# Reading a Nanobody Interface on a MerR Family Regulator

A tyrosine projects from a helix of the target, offering an aromatic ring amid polar and charged neighbours. The target is a MerR family transcriptional regulator from Bacillales, possibly just one domain of it, and the binder is a 125-residue nanobody. Everything said here about structures and binding comes from computational prediction, not measurement.

Target sequence: MKGTITINQLARIFDISHHQIRYYEEKGLLFPSYVDKNKYRKYALKEIYQLAQILMLRNLNISINQIKDI

Starting nanobody: DVQLVESGGGLVNPGGSLRLSCAASGRTISTLAMGWFRQAPGKEREFVVAISSGGKTKDAVSLEGRFTISRDNAKNTVYLQINSLRPEDTAVYYCASVKTPLDEVLRFEEDFDYWGQGTLVTVSS

Co-folded model of the target and the binder:
Amino acid sequence: MKGTITINQLARIFDISHHQIRYYEEKGLLFPSYVDKNKYRKYALKEIYQLAQILMLRNLNISINQIKDI
Amino acid sequence: DVQLVESGGGLVNPGGSLRLSCAASGRTISTLAMGWFRQAPGKEREFVVAISSGGKTKDAVSLEGRFTISRDNAKNTVYLQINSLRPEDTAVYYCASVKTPLDEVLRFEEDFDYWGQGTLVTVSS
Repeated sequence: MKGTITINQLARIFDISHHQIRYYEEKGLLFPSYVDKNKYRKYALKEIYQLAQILMLRNLNISINQIKDI
Repeated sequence: DVQLVESGGGLVNPGGSLRLSCAASGRTISTLAMGWFRQAPGKEREFVVAISSGGKTKDAVSLEGRFTISRDNAKNTVYLQINSLRPEDTAVYYCASVKTPLDEVLRFEEDFDYWGQGTLVTVSS
């Protein structure tokens, strides 16, 4: 089973805007599992855990560069 | 791309107040996280205060609440109000923004993508 969700579904899980997910992608912290032929970003369980970690660390005032080192 | 131009710097007496402006062009800033940094002579650039697109703010605790950020989306401008000026506040003040819409309050230089040229504030000693 593929088990992927869209950027909007991922954003809803964490009650954030999809723009915040794109920001973390631009900063190199989070990448979609793949981008489908219609250009939709898809996220699997691994990426859901990664975003949860990013959000927790950012709430603790950990810099983007420090998160990349983890 | 967004272009940021700071203004309002100058020579002020200790205890005075000053308001800096950061005029943005190239795009609207209503969805962007914005911030102010400063760099005193011989020091690294340091965080002063930031604002999210939703209006939440965070300032550097060491500045004791003397620095307040605000935004005016209609004028596409961000302001820095500096009160109770001290000689150690002498610095070049920089405005910064992200390039991707973001409703997060930021605090690190690496969080921001675009920077203004800076405006000099000199507090007489």

Numbering runs sequentially along each chain rather than by an antibody scheme. The starting nanobody met the target almost entirely through its CDR3 loop, which lay across that tyrosine, Tyr23, and reached the target's Lys27, Arg58 and the stretch from Asn61 to Asn65. In each round a script mutated the parent, meaning the best design so far. All mutations were in the binder, and in CDR3 unless noted.

## Round 1: Asp111 to Glu

Asp111 formed a salt bridge with the target's Arg58 and hydrogen-bonded to Tyr23 through its backbone. Versus the parent, the Glu variant was predicted to bind about equally well.

Glu kept those interactions and reached the target's Ile64, while the binder's Val98 and Thr100 lost touch with Tyr23. Gain and loss may have cancelled, and the parent stayed.

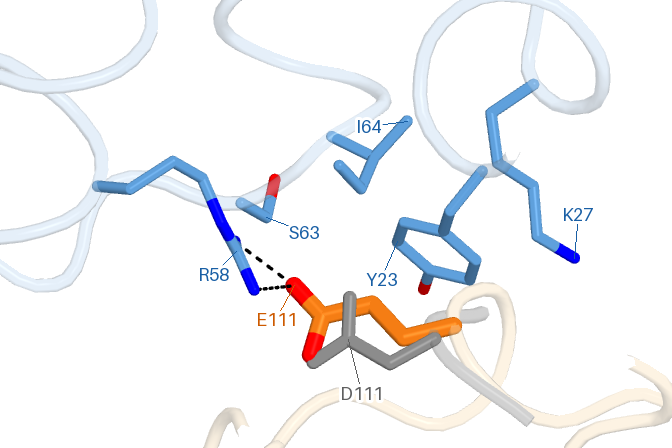
Asp111 to Glu near Tyr23, Arg58 and Ile64, with the old side chain gray, the new one orange and target residues blue. Each close-up shows one of several predicted models, with close polar atoms joined by dashes; the description keeps to bonds found in a majority of the models.

## Round 2: Phe108 to Leu and Glu110 to Lys

Phe108 rested against the target's Asn61 and Ser63. Glu110 hydrogen-bonded to Lys27, Ser63 and Asn65 and lay against Ile64. Predicted affinity fell far below the parent's.

No reliable pose emerged. Shrinking the ring or reversing the charge could each have unsettled this edge of the interface, and both mutations were dropped.

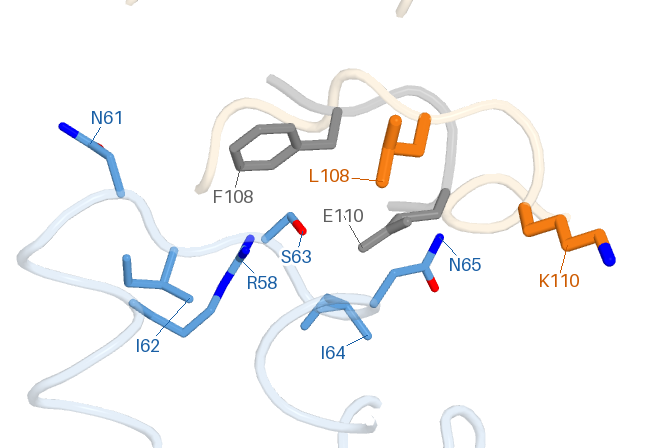
Phe108 to Leu and Glu110 to Lys beside target residues Asn61 to Asn65.

## Round 3: Val98 to Thr

Val98 lay against the target's Tyr23. With Thr, modelled affinity improved, and the variant became the parent.

Thr only grazed the ring, so the contacts do not explain the gain. It has Val's branched shape with a hydroxyl replacing a methyl, which may suit a partly exposed position better.

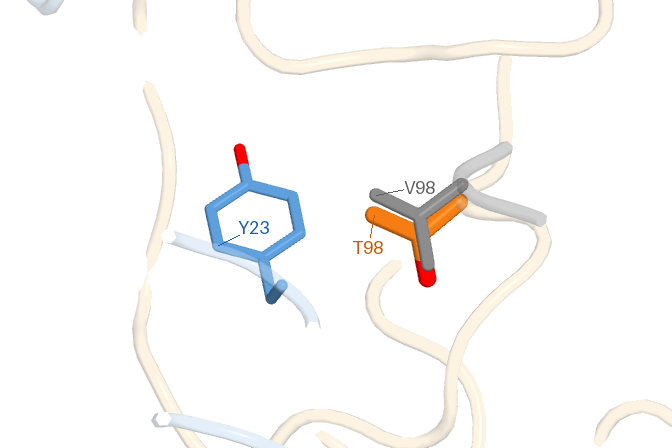
Val98 to Thr next to the target's Tyr23.

## Round 4: Thr98 to Gly and Asp113 to Trp

Thr98 grazed the target's Tyr23, while Asp113 formed a salt bridge with Lys27, close to the like-charged Glu26. The predicted consequence of changing both was a severe impairment of binding.

The variant could not be placed with confidence and was set aside. Gly can loosen a loop, and Trp replaces charge with bulk, but this round could not separate the effects.

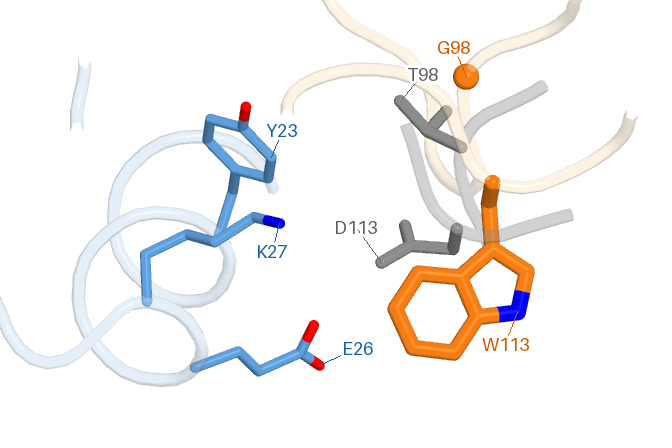
Thr98 to Gly and Asp113 to Trp with the target's Tyr23, Glu26 and Lys27.

## Round 5: Asp111 to Glu

The mutation returned, now alongside Thr98, with Asp111 still engaging the target's Arg58 and Tyr23. It was computed to be a roughly neutral change.

Glu preserved those interactions, touched the target's Ile64 and hydrogen-bonded to its backbone. The binder's Leu106 gained contact with Tyr23, but Phe108 left Asn61 and Glu110 lost a hydrogen bond to Asn65. The longer side chain apparently just redistributed contacts, and Asp stayed.

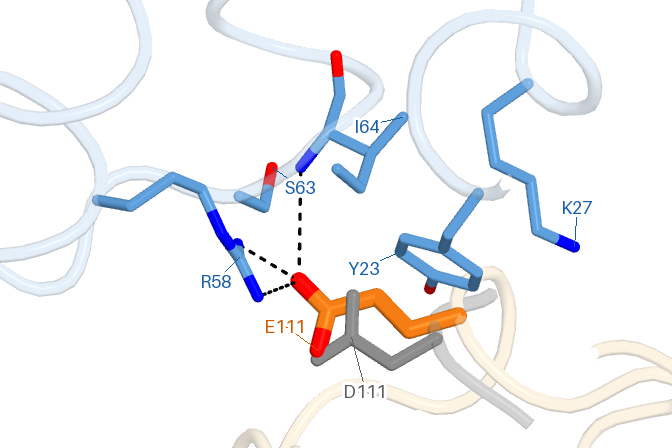
Asp111 to Glu among the target's Tyr23, Arg58 and Ile64.

## Round 6: Leu102 to Pro and Glu110 to Thr

Leu102 touched the target's Gln20 and Tyr23, and Glu110 engaged Lys27, Ile64 and Asn65. Versus the parent, the variant was predicted to bind far worse.

The pose shifted. Pro touched only Tyr23, while Thr kept the backbone bond to Lys27 but lost Ile64 and the hydrogen bond to Asn65. A constrained backbone or the missing carboxylate could have been responsible, and neither mutation was kept.

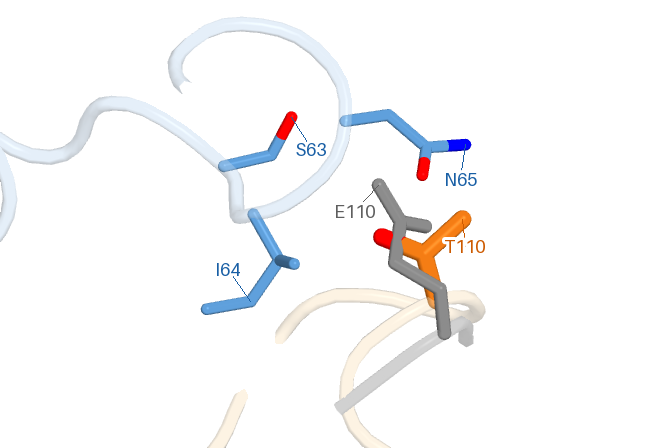
Glu110 to Thr facing the target's Ser63, Ile64 and Asn65.

## Round 7: Asp113 to Trp

Here Asp113, the salt-bridge partner of the target's Lys27, was changed alone. Computed affinity decreased sharply relative to the parent.

Again no dependable pose was found, so this mutation alone could account for round 4. A large neutral ring probably fits poorly beside the charged Glu26 and Lys27. Asp was retained.

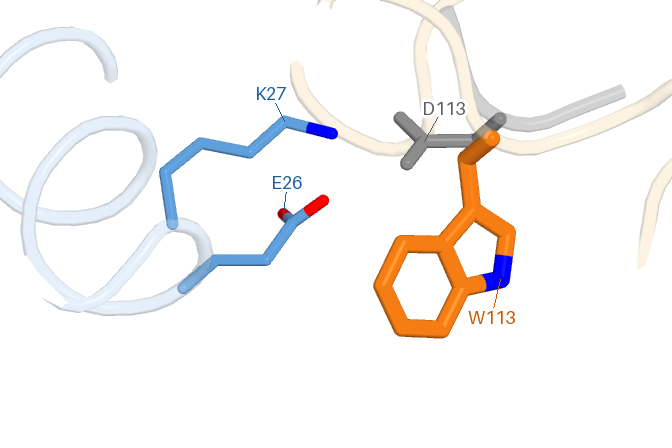
Asp113 to Trp beside the target's Glu26 and Lys27.

## Round 8: Leu106 to Met and Arg107 to Gln

Leu106 brushed the target's Tyr23 and Arg58, and Arg107 lay against Asn61. Modelled affinity worsened greatly, so the parent stood.

Met settled against Tyr23 and Gln stayed on Asn61. The binder's Glu104 gained a hydrogen bond to Gln20, while Thr100 lost Tyr23. These modest changes do not explain so large a drop.

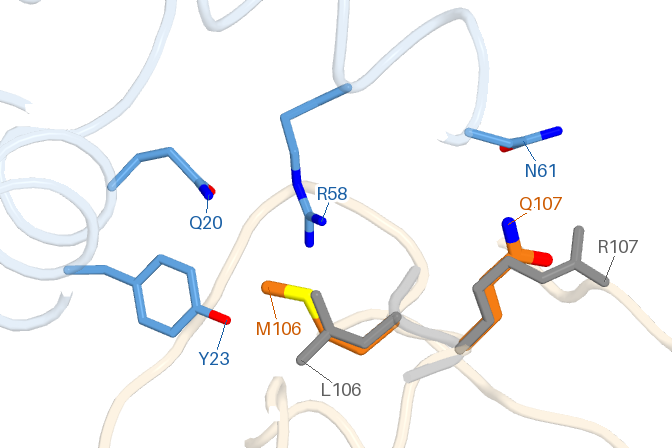
Leu106 to Met and Arg107 to Gln with the target's Tyr23, Arg58 and Asn61.

## Round 9: Glu110 to Asp

Glu110 touched the target's Ile64 and hydrogen-bonded to Asn65 and, through its backbone, to Lys27. What followed from shortening it was a predicted impairment of binding.

Asp kept those hydrogen bonds and added one to the Asn65 backbone, but no longer reached Ile64. In this parent, that lost contact may have outweighed the gain. Glu stayed.

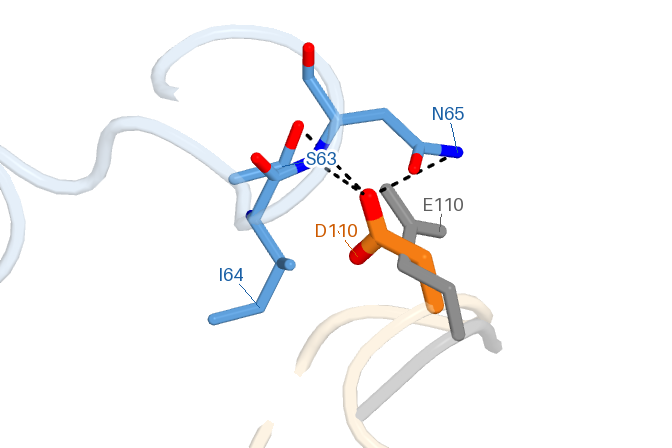
Glu110 to Asp near the target's Ser63, Ile64 and Asn65.

## Round 10: Gly54 to Asn and Leu102 to Thr

Gly54, in CDR2, had no steady contact with the target, whereas Leu102 touched Gln20 and Tyr23. The computation marked the variant as a better binder, and it became the parent.

Asn54 also made no lasting contact, and Thr102 kept only Tyr23. Elsewhere, the binder's Thr98 closed on Tyr23, Asp103 hydrogen-bonded to Ser17, and Glu104 pressed against Arg58. A smaller residue at 102 may have let the loop settle, although neither mutation was tested alone.

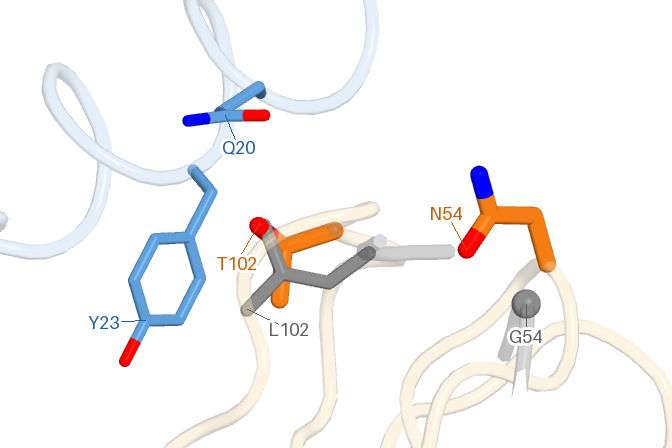
Gly54 to Asn and Leu102 to Thr, shown with the target's Gln20 and Tyr23.

## Round 11: Thr102 to Leu and Phe108 to Leu

Thr102 sat against the target's Tyr23, and Phe108 covered Asn61, Ile62 and Ser63. Versus the parent, this pair was predicted to bind much worse.

Leu102 regained Gln20, but Leu108 missed Ile62, and the binder's Thr98 and Thr100 came away from Tyr23. Restored bulk at 102, the lost ring at 108, or both may have unseated the loop. The parent was kept.

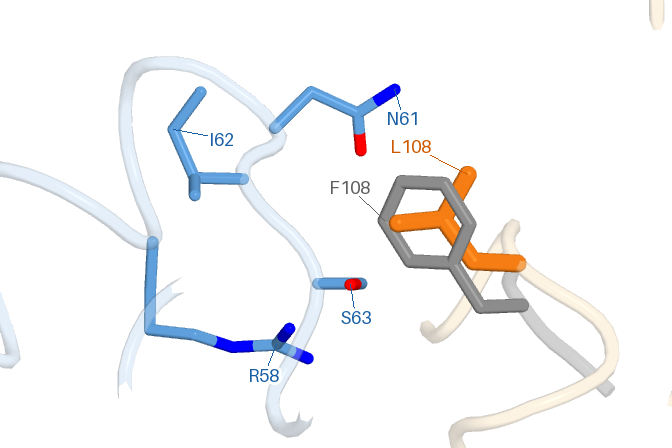
Phe108 to Leu over the target's Asn61, Ile62 and Ser63.

## Round 12: Glu104 to Arg and Arg107 to Asp

Glu104 hydrogen-bonded to the target's Tyr24 and formed a salt bridge with Arg58, while Arg107 touched Asn61. Expected affinity dropped steeply, and the variant was discarded.

It had no trustworthy pose. Arg104 would put a positive charge beside Arg58, making repulsion a plausible cause, though the reversal at 107 may also have contributed.

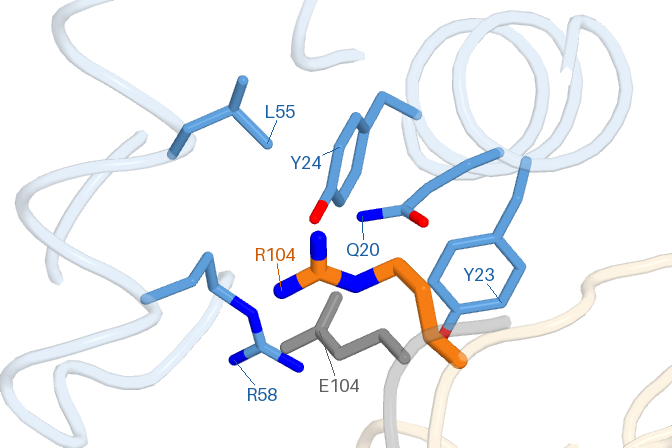
Glu104 to Arg, laid onto the parent's pose, near the target's Tyr24 and Arg58.

## Round 13: Pro101 to Ser and Glu110 to Asp

Pro101 rested on the target's His19, and Glu110 engaged Lys27 and Ser63 through Asn65. Modelled affinity improved, and both mutations passed into the new parent.

Ser stayed against His19. Asp kept Lys27 and Asn65 but gave up Ser63 and Ile64. The binder's Arg107 gained a hydrogen bond to the Arg58 backbone, despite approaching a like charge. Asp110 alone had been unfavorable in round 9, so Ser101 or the round 10 mutations may have helped the loop accommodate it.

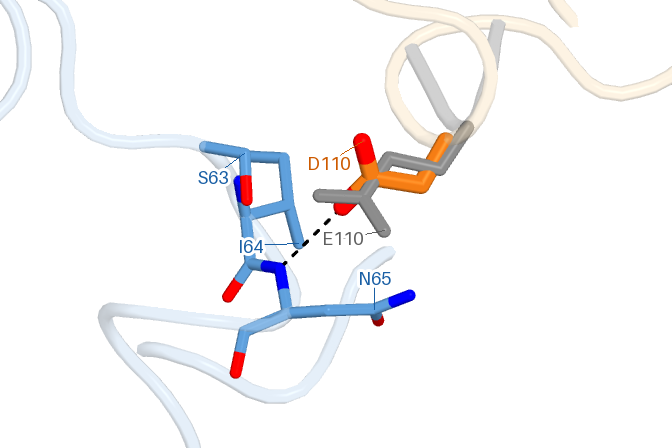
Glu110 to Asp alongside the target's Ser63, Ile64 and Asn65.

## Round 14: Asp103 to Asn and Asp113 to Ala

Asp103 lightly touched the target's Ser17 and Gln20, and Asp113 paired with Lys27. The predicted effect was a large impairment of binding, leaving the parent in place.

Asn103 remained peripheral, and Ala113 could not form the salt bridge. Despite some new contacts, the binder's Lys99 also lost its salt bridge to Glu26, and Arg107 its bond to Arg58. Together with round 7, this suggests that charge matters at 113, although Asn103 was not separately tested.

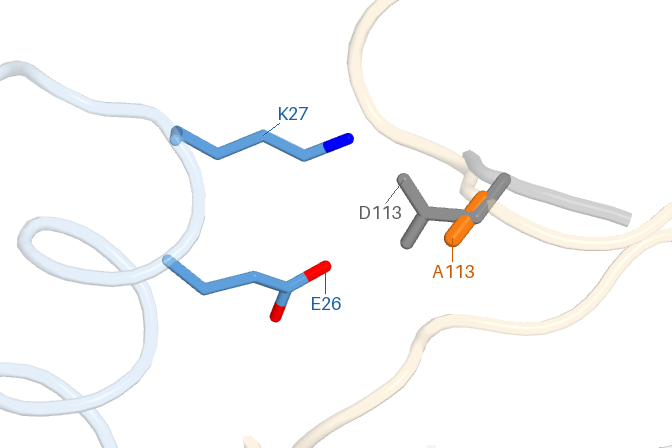
Asp113 to Ala next to the target's Glu26 and Lys27.

## Round 15: Thr102 to Ile and Asp110 to Leu

Thr102 touched the target's Tyr23, and Asp110 hydrogen-bonded to Lys27 and Asn65. The variant was computed to be a far worse binder and was not kept.

Ile reached Gln20 as well as Tyr23. Leu110 still touched Asn65 but lost the hydrogen bonds. A hydrocarbon side chain cannot satisfy Asn65's polar groups, which probably hurt, and bulk at 102 may have added to the cost.

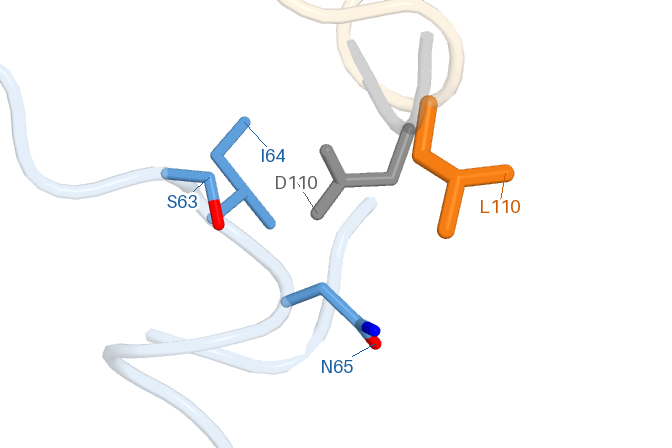
Asp110 to Leu facing the target's Ser63, Ile64 and Asn65.

## Round 16: Asp111 to Glu

Asp111 still paired with the target's Arg58, and its backbone now bonded to Lys27 as well as Tyr23. Versus this parent, the Glu variant was predicted to bind far worse.

Glu kept Arg58 and Tyr23 and reached Ile64, but lost Lys27, while the binder's Arg107 let go of Arg58 and Asn61. A mutation that was neutral earlier seemingly no longer fitted the remodelled loop, so Asp stayed.

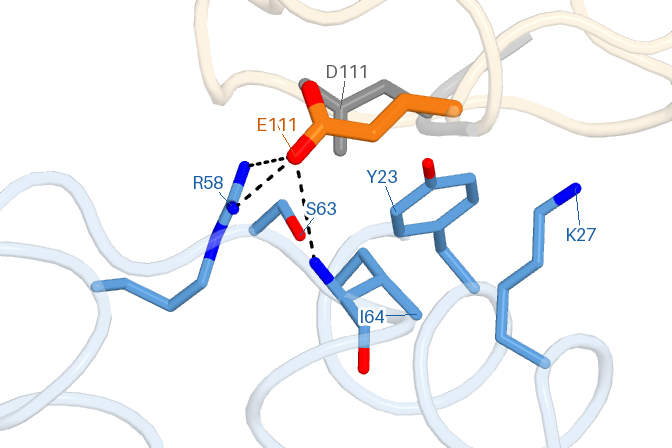
Asp111 to Glu amid the target's Tyr23, Lys27, Arg58 and Ile64.

## What the target asks of a binder

The best design came from round 13 and carried Asn54, Thr98, Ser101, Thr102 and Asp110. It had a confidently modelled interface and was predicted to bind far better than the start.

Final nanobody: DVQLVESGGGLVNPGGSLRLSCAASGRTISTLAMGWFRQAPGKEREFVVAISSNGKTKDAVSLEGRFTISRDNAKNTVYLQINSLRPEDTAVYYCASTKTSTDEVLRFEDDFDYWGQGTLVTVSS

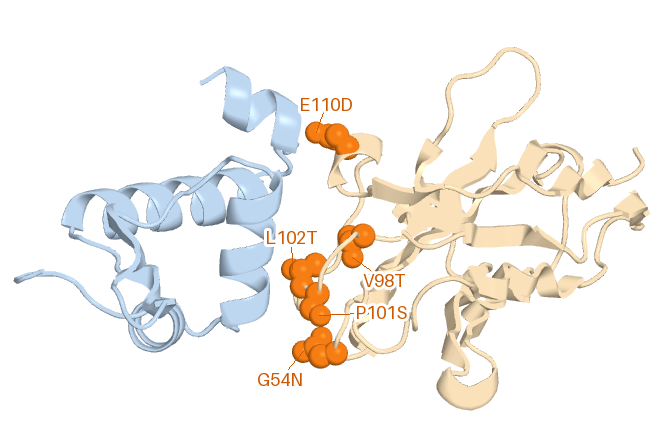
The final complex, with the target pale blue, the binder pale orange and side chains that differ from the start as orange spheres.

The predictions favor a CDR3 that presents acids to the target's basic residues: Glu104 and Asp111 to Arg58, and Asp113 to Lys27. Position 110 favors an acid that hydrogen-bonds to Asn65, with the better length depending on the surrounding loop.

Near the target's His19 and Tyr23, the favored designs carried small polar residues at 98, 101 and 102, though only Thr98 was tested alone. They also retained Leu106 against Tyr23, Arg107 beside Asn61, and the Phe108 ring over Asn61 to Ser63.

The predictions argue against removing or reversing those negative charges, especially with a bulky ring at 113, and against lengthening Asp111 in the final loop. More tentatively, since the evidence came from paired mutations, they disfavor larger hydrophobic residues at 102 and Leu at 108.